# Side-chain swaps in a minibinder against a Bacteroides fragilis HTH protein

The target was an HTH domain-containing protein from Bacteroides fragilis.

Target sequence: MKTLDRIRKIVQLHKLIQTERTGSSKKLSFSLNLSQRTVQLYLDELRDMGAEVLYDQIRCTYYYKNRFDIEFHLSIVVEEKNK

Starting minibinder: SELRYLLAAAEIAEMLISGEMSLREFRRSTRRILRAASGSPRTMRLIREVAEEAIEEREEPLAAAGLPQ

The two are predicted to dock like this:
Amino acid sequence: MKTLDRIRKIVQLHKLIQTERTGSSKKLSFSLNLSQRTVQLYLDELRDMGAEVLYDQIRCTYYYKNRFDIEFHLSIVVEEKNK
Amino acid sequence: SELRYLLAAAEIAEMLISGEMSLREFRRSTRRILRAASGSPRTMRLIREVAEEAIEEREEPLAAAGLPQ
């Protein structure tokens, strides 16, 4: 498995959470072609970045409780280190 | 966290592959991300892998061309 492919799946997961269209971790596992354990590991990686990822049992979706955006984080990372 | 650097690398990789970013600008942006990640040799290695894989994917034969996404 290529490194870029792994990161693509993390980005896909992020977008599904952002749009609140994930389903359960089992459904995510099927949709992303990942083990449920790997799905949980990726959720934890997003949390390590400061995302507050919660699960809504009624809507059957993960969602961000805080404002969290990869595009926003890219801008911060590049500017902080290069200035 | 090291994931944010990898996400940054992947984002510009997608821009390179889609044609939104030139190879010249891609290499410049990759260097900036590598400098930001200089505290982690493992993270720097992964960023380089992503960049190399992105360049390879962009240069694949045109038989896969025609996906304007």

All structures and binding effects here were computed, and only experiments could confirm them.

## Design 1: L7G and E11S

With L7G and E11S in the binder's first helix, predicted binding was weaker than for the starting design, which stayed the baseline. Leu7 had rested against target Met49 and Ile70, whereas glycine only grazed target Val11, and Ser11 hardly reached target His73. The binder shifted, and its Glu57 lost a salt bridge to target Arg8. Removing a hydrophobic anchor was the likely cost, though neither swap was tested alone.

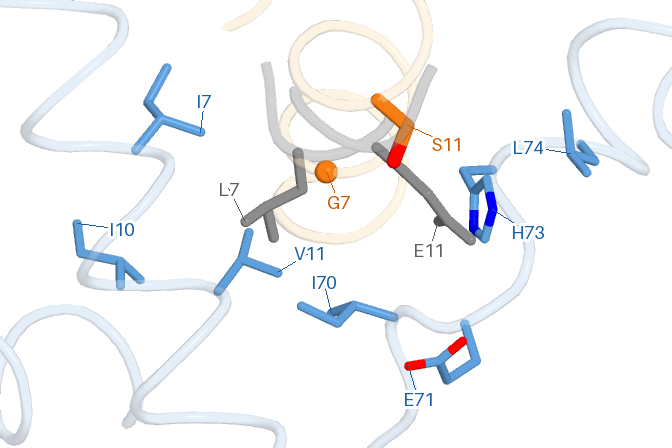
L7G and E11S, with old side chains gray, new ones orange and target residues blue, including Val11, Ile70 and His73. In every panel, a dashed line is a polar contact in that particular model; the description keeps to bonds found in a majority of the models.

## Design 2: E11G and R35L

Combining E11G with R35L, in the second helix, improved predicted binding and set a new baseline. Neither position held a steady target contact before or after. The binder moved and its Tyr5 left target Val77, but the contacts did not explain the gain.

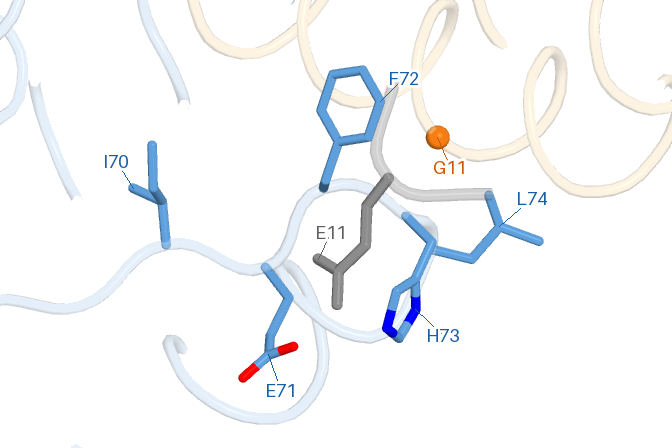
E11G beside the target stretch from Ile70 to Leu74.

## Design 3: L7F

Computed binding went down with L7F, so leucine stayed. Phenylalanine kept the contacts with target Met49 and Ile70 and also reached target Ile7, Ile10 and Phe72. Touching more residues did not help, perhaps because the rigid ring fitted this hydrophobic patch less comfortably than leucine.

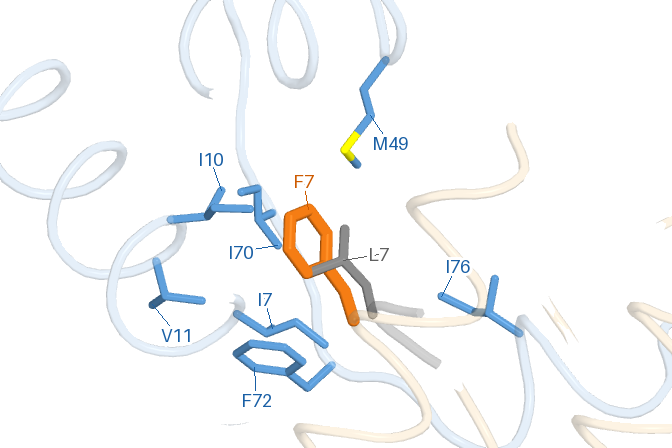
L7F among target Ile7, Ile10, Met49, Ile70 and Phe72.

## Design 4: L3R and A13Y

The first-helix pair L3R and A13Y was predicted to bind far worse and was dropped. In the baseline, Leu3 lay against target Ile10, Glu45 and Met49, and Ala13 against target Leu4. The variant could not be placed reliably. A charge in a largely oily site or a bulky ring in alanine's space could each have been responsible.

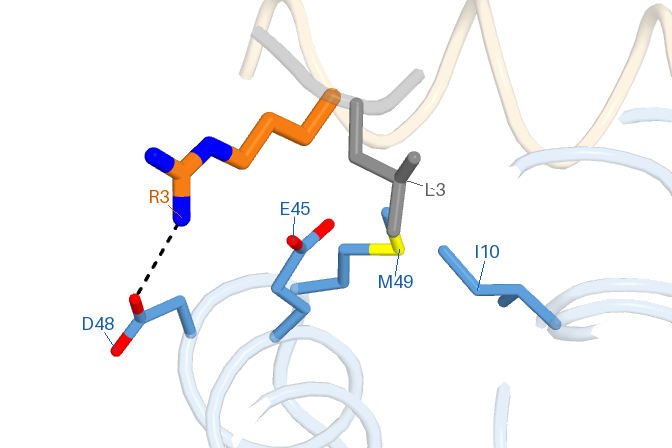
L3R with target Ile10, Glu45, Asp48 and Met49.

## Design 5: A8R and R32E

A8R with R32E outperformed the baseline in silico, and both were carried forward. Neither site, in the first and second helices respectively, engaged the target steadily with either side chain. Binder Arg4, however, gained a hydrogen bond to the backbone of target Met49, so the benefit may have been indirect.

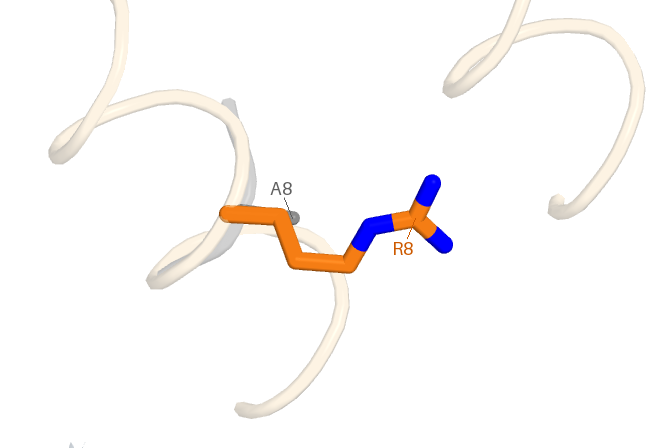
A8R, with no target residue near enough to be drawn.

## Design 6: M15K and L35R

Predicted binding was essentially unchanged by M15K and L35R, and the baseline stood. Binder Met15 had leaned on target Leu74, and lysine gave up that contact, suggesting it was dispensable. Binder position 35 had no lasting contact as either leucine or arginine.

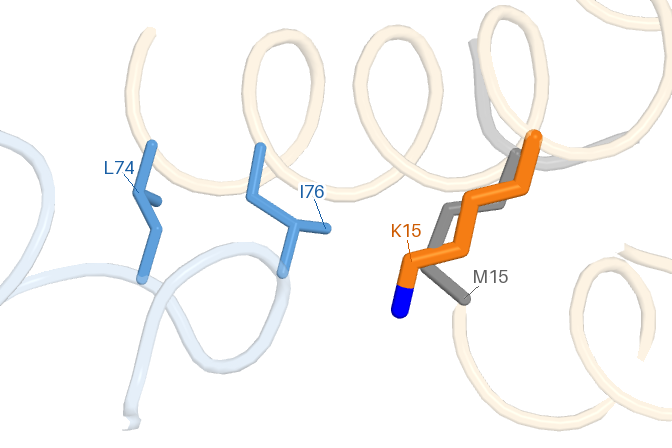
M15K near target Leu74 and Ile76.

## Design 7: M15F and E53W

Swapping in M15F and E53W sharply reduced predicted binding, and neither was kept. No trustworthy pose emerged. Besides Met15's contact with target Leu74, the swaps put at risk those of third-helix Glu53, which nestled against target Lys2, Thr3 and Leu4 and hydrogen-bonded to the Thr3 and Leu4 backbone. A carboxylate suits the exposed amide groups at the start of a helix, and tryptophan cannot accept those bonds. That made E53W the likelier cause, without clearing M15F.

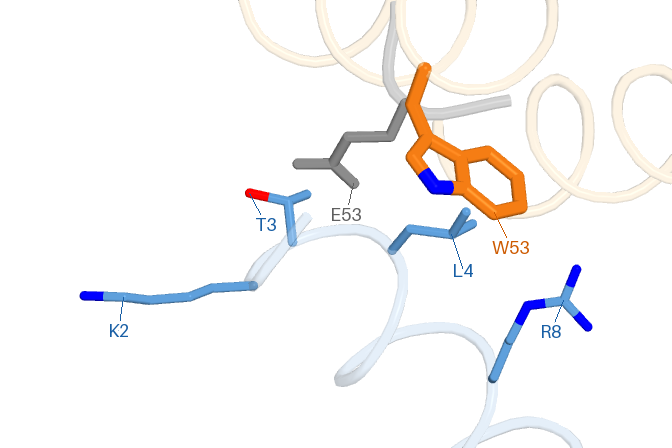
E53W with target Lys2, Thr3, Leu4 and Arg8.

## Design 8: I12F and M15L

The design carrying I12F and M15L underperformed badly in silico and was discarded. In the baseline, binder Ile12 just brushed target Leu74, while Met15 sat against it. The variant's placement was too uncertain to interpret. Since position 15 had tolerated lysine, crowding by Phe12 was plausible, although both designs with a new hydrophobic residue at 15 fared very poorly.

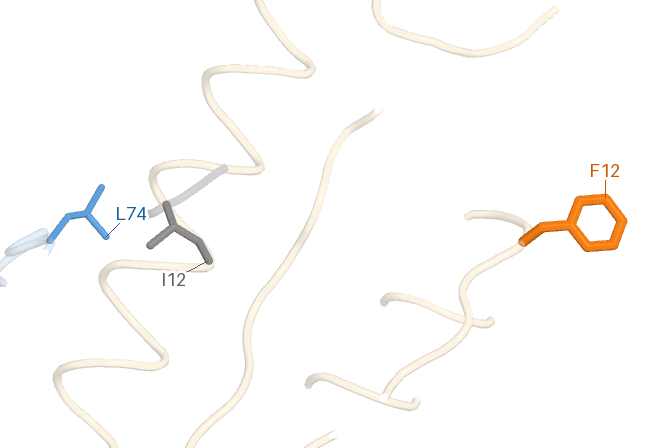
I12F near target Leu74, with the variant laid onto the earlier design's pose.

## Design 9: R4I, R8A and E59R

Together, R4I, R8A and E59R weakened predicted binding, leaving the baseline in place. Arg4 had packed against target Met49 and hydrogen-bonded to its backbone, while isoleucine, with no side-chain donor, made only glancing contact. Ala8 skimmed target Phe72, and binder position 59 stayed unengaged. Either lost arginine could have mattered, but the effects were not separated.

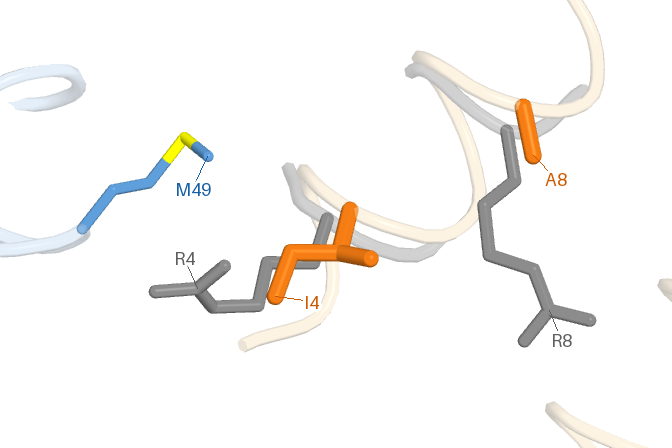
R4I and R8A with target Met49.

## Design 10: A54G, R58W and P61A

Computed binding went up with the third-helix swaps A54G, R58W and P61A, which all joined the baseline. Gly54, like alanine, only grazed target Leu4, and the other sites made no steady contact. Binder Glu57 came close to target Asp5, a like-charge pairing that would hardly be expected to help. The contacts left this gain unexplained.

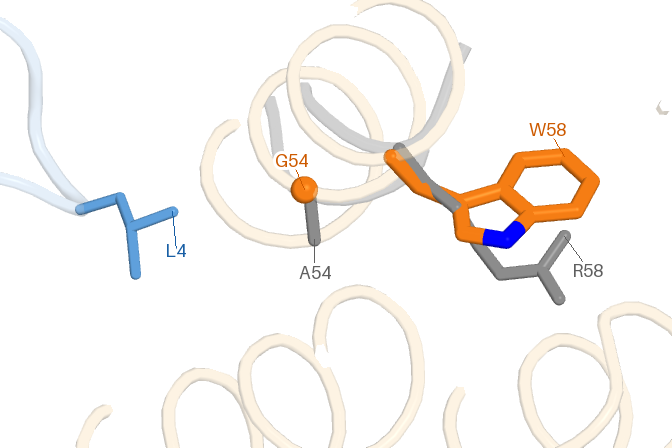
A54G and R58W with target Leu4.

## Design 11: R4P

R4P left predicted binding about the same and was not adopted. Proline lay against target Met49, as arginine had in this baseline. Helices often tolerate proline in their first turn, which may explain why it cost so little.

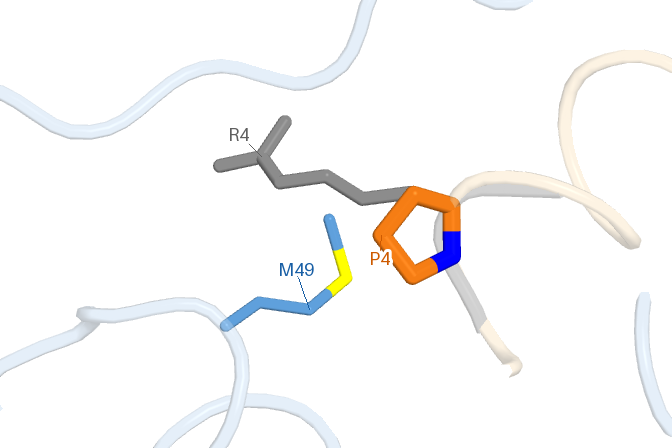
R4P beside target Met49, with the old binder laid onto the new pose.

## Design 12: G11R

The single swap G11R was predicted to bind better and became the baseline. Glycine had only brushed target Phe72 and His73. Arginine formed a salt bridge with target Glu71 and packed against target Leu74, a pairing that probably suited its charged tip and long aliphatic stem. Binder Arg8 also settled onto Leu74, while binder Arg4 loosened from target Met49.

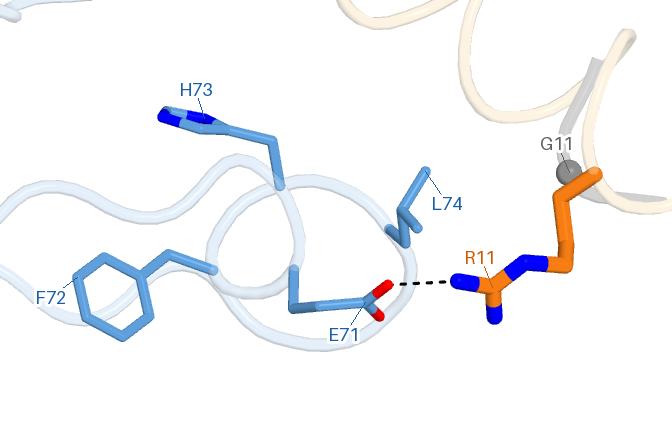
G11R with target Glu71, Phe72, His73 and Leu74.

## Design 13: E57I

Predicted binding was far weaker with E57I, so glutamate was retained. Isoleucine removed the like-charge approach to target Asp5 but also the salt bridge to target Arg8, leaving only faint contact with that residue and target Leu4. Binder Arg8 came off target Leu74, and binder Arg4's renewed hold on target Met49 did not compensate. The salt bridge apparently outweighed any nearby repulsion.

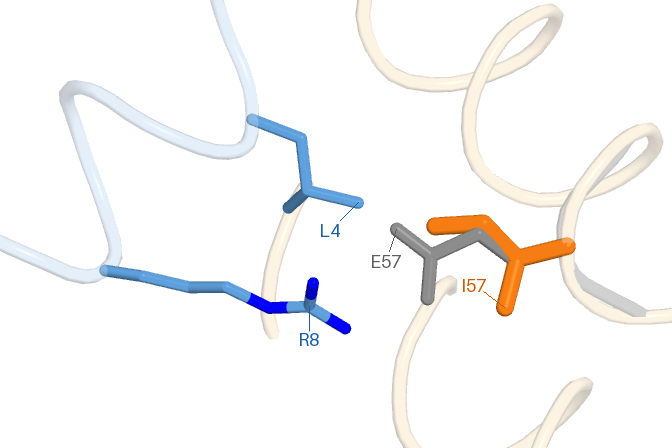
E57I near target Leu4 and Arg8, with the old binder laid onto the new pose.

## Design 14: R11K and L46M

R11K plus L46M underperformed the baseline in silico and was set aside. Lysine kept the positive charge but lay against target Phe72, giving up the Glu71 salt bridge and Leu74 packing. Binder Arg8 lost Leu74 too. Third-helix position 46 remained at the fringe of target Thr3 and Arg6, so the contact changes pointed toward R11K without isolating it.

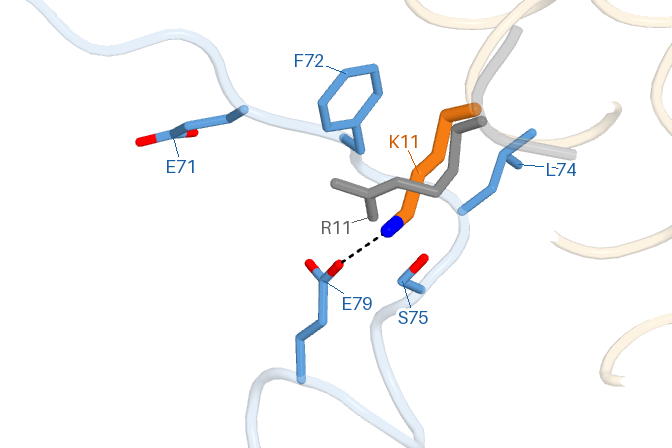
R11K with target residues including Glu71, Phe72 and Leu74.

## Design 15: R4P, R11S and E59R

With R4P, R11S and E59R, computed binding held roughly level, and the baseline was kept. Ser11 traded arginine's contacts for packing against target Phe72 and a hydrogen bond to the target His73 backbone. Binder Ala10 and Glu14 also met Phe72, and binder Met15 met His73. These gains may have offset the losses, which included binder Arg8 on target Leu74 and binder Val50 on target Leu4. Pro4 scarcely reached target Met49, and Arg59 found no steady partner.

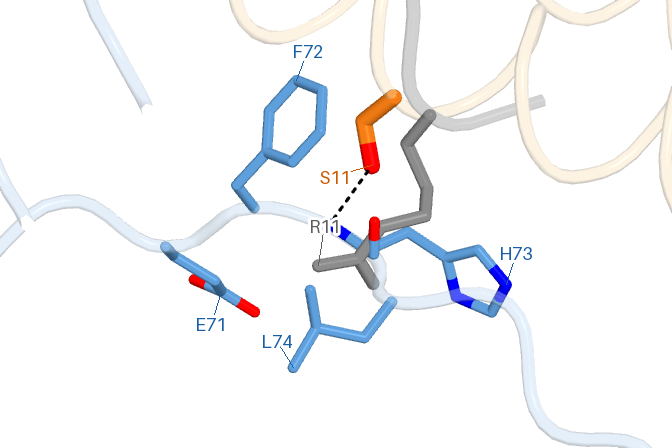
R11S beside target Glu71, Phe72, His73 and Leu74.

## Design 16: R4G

R4G reduced predicted binding and was rejected. Arg4 had only light contact with target Met49 and His73, and glycine still grazed Met49. Farther along, however, binder Arg8 lost target Leu74 and binder Arg11 lost its bridge to target Glu71. Since rigid proline was tolerated here, glycine's flexibility may have unsettled the first helix.

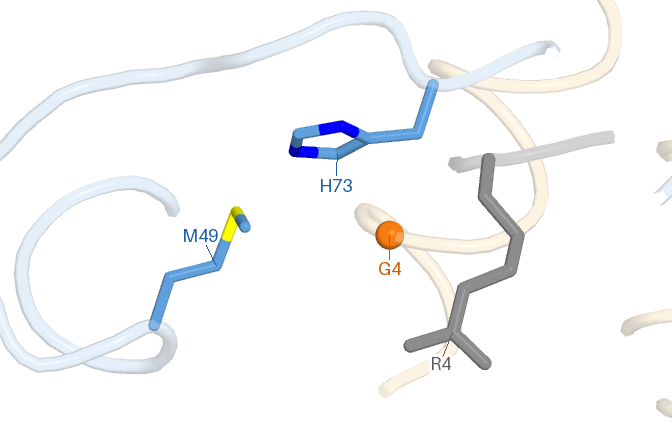
R4G with target Met49 and His73.

## The final design and what this target wants

Design 12 was the best overall and was predicted to bind far better than the start. It carried A8R, E11R (by way of glycine), R32E, R35L, A54G, R58W and P61A.

Final sequence: SELRYLLRAARIAEMLISGEMSLREFRRSTREILLAASGSPRTMRLIREVAEEGIEEWEEALAAAGLPQ

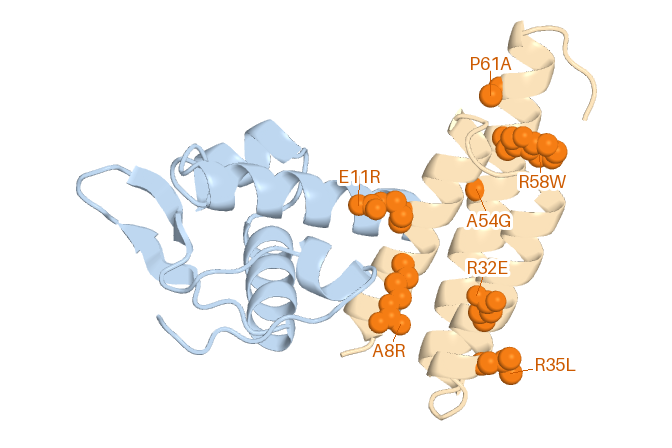
The final complex, with the target pale blue, the binder pale orange and side chains that differ from the start as orange spheres.

On the binder's first helix, the predictions favored modestly sized aliphatic side chains: Leu3 against target Ile10, Glu45 and Met49, Leu7 against target Met49 and Ile70, and Leu6 and Ala10 against target Ile7. Beside this patch they favored Arg8 and Arg11 on target Leu74, with Arg11 bridging to target Glu71, although a design with Ser11 did about as well through other contacts.

At the target's N-terminal end, the modelled interface relied on binder glutamates. Glu53 hydrogen-bonded to the backbone of target Thr3 and Leu4, Glu49 bonded to Thr3, Glu56 paired with target Lys2, and Glu14 and Glu57 paired with target Arg8. Binder Val50 added packing against Thr3 and Leu4.

Single swaps argued against phenylalanine at binder position 7, glycine at 4 and, most strongly, trading the charge of Glu57 for isoleucine. With less certainty, because other swaps came along, the predictions also disfavored arginine at 3, glycine at 7, lysine at 11 and large aromatics at 12, 13 or 53.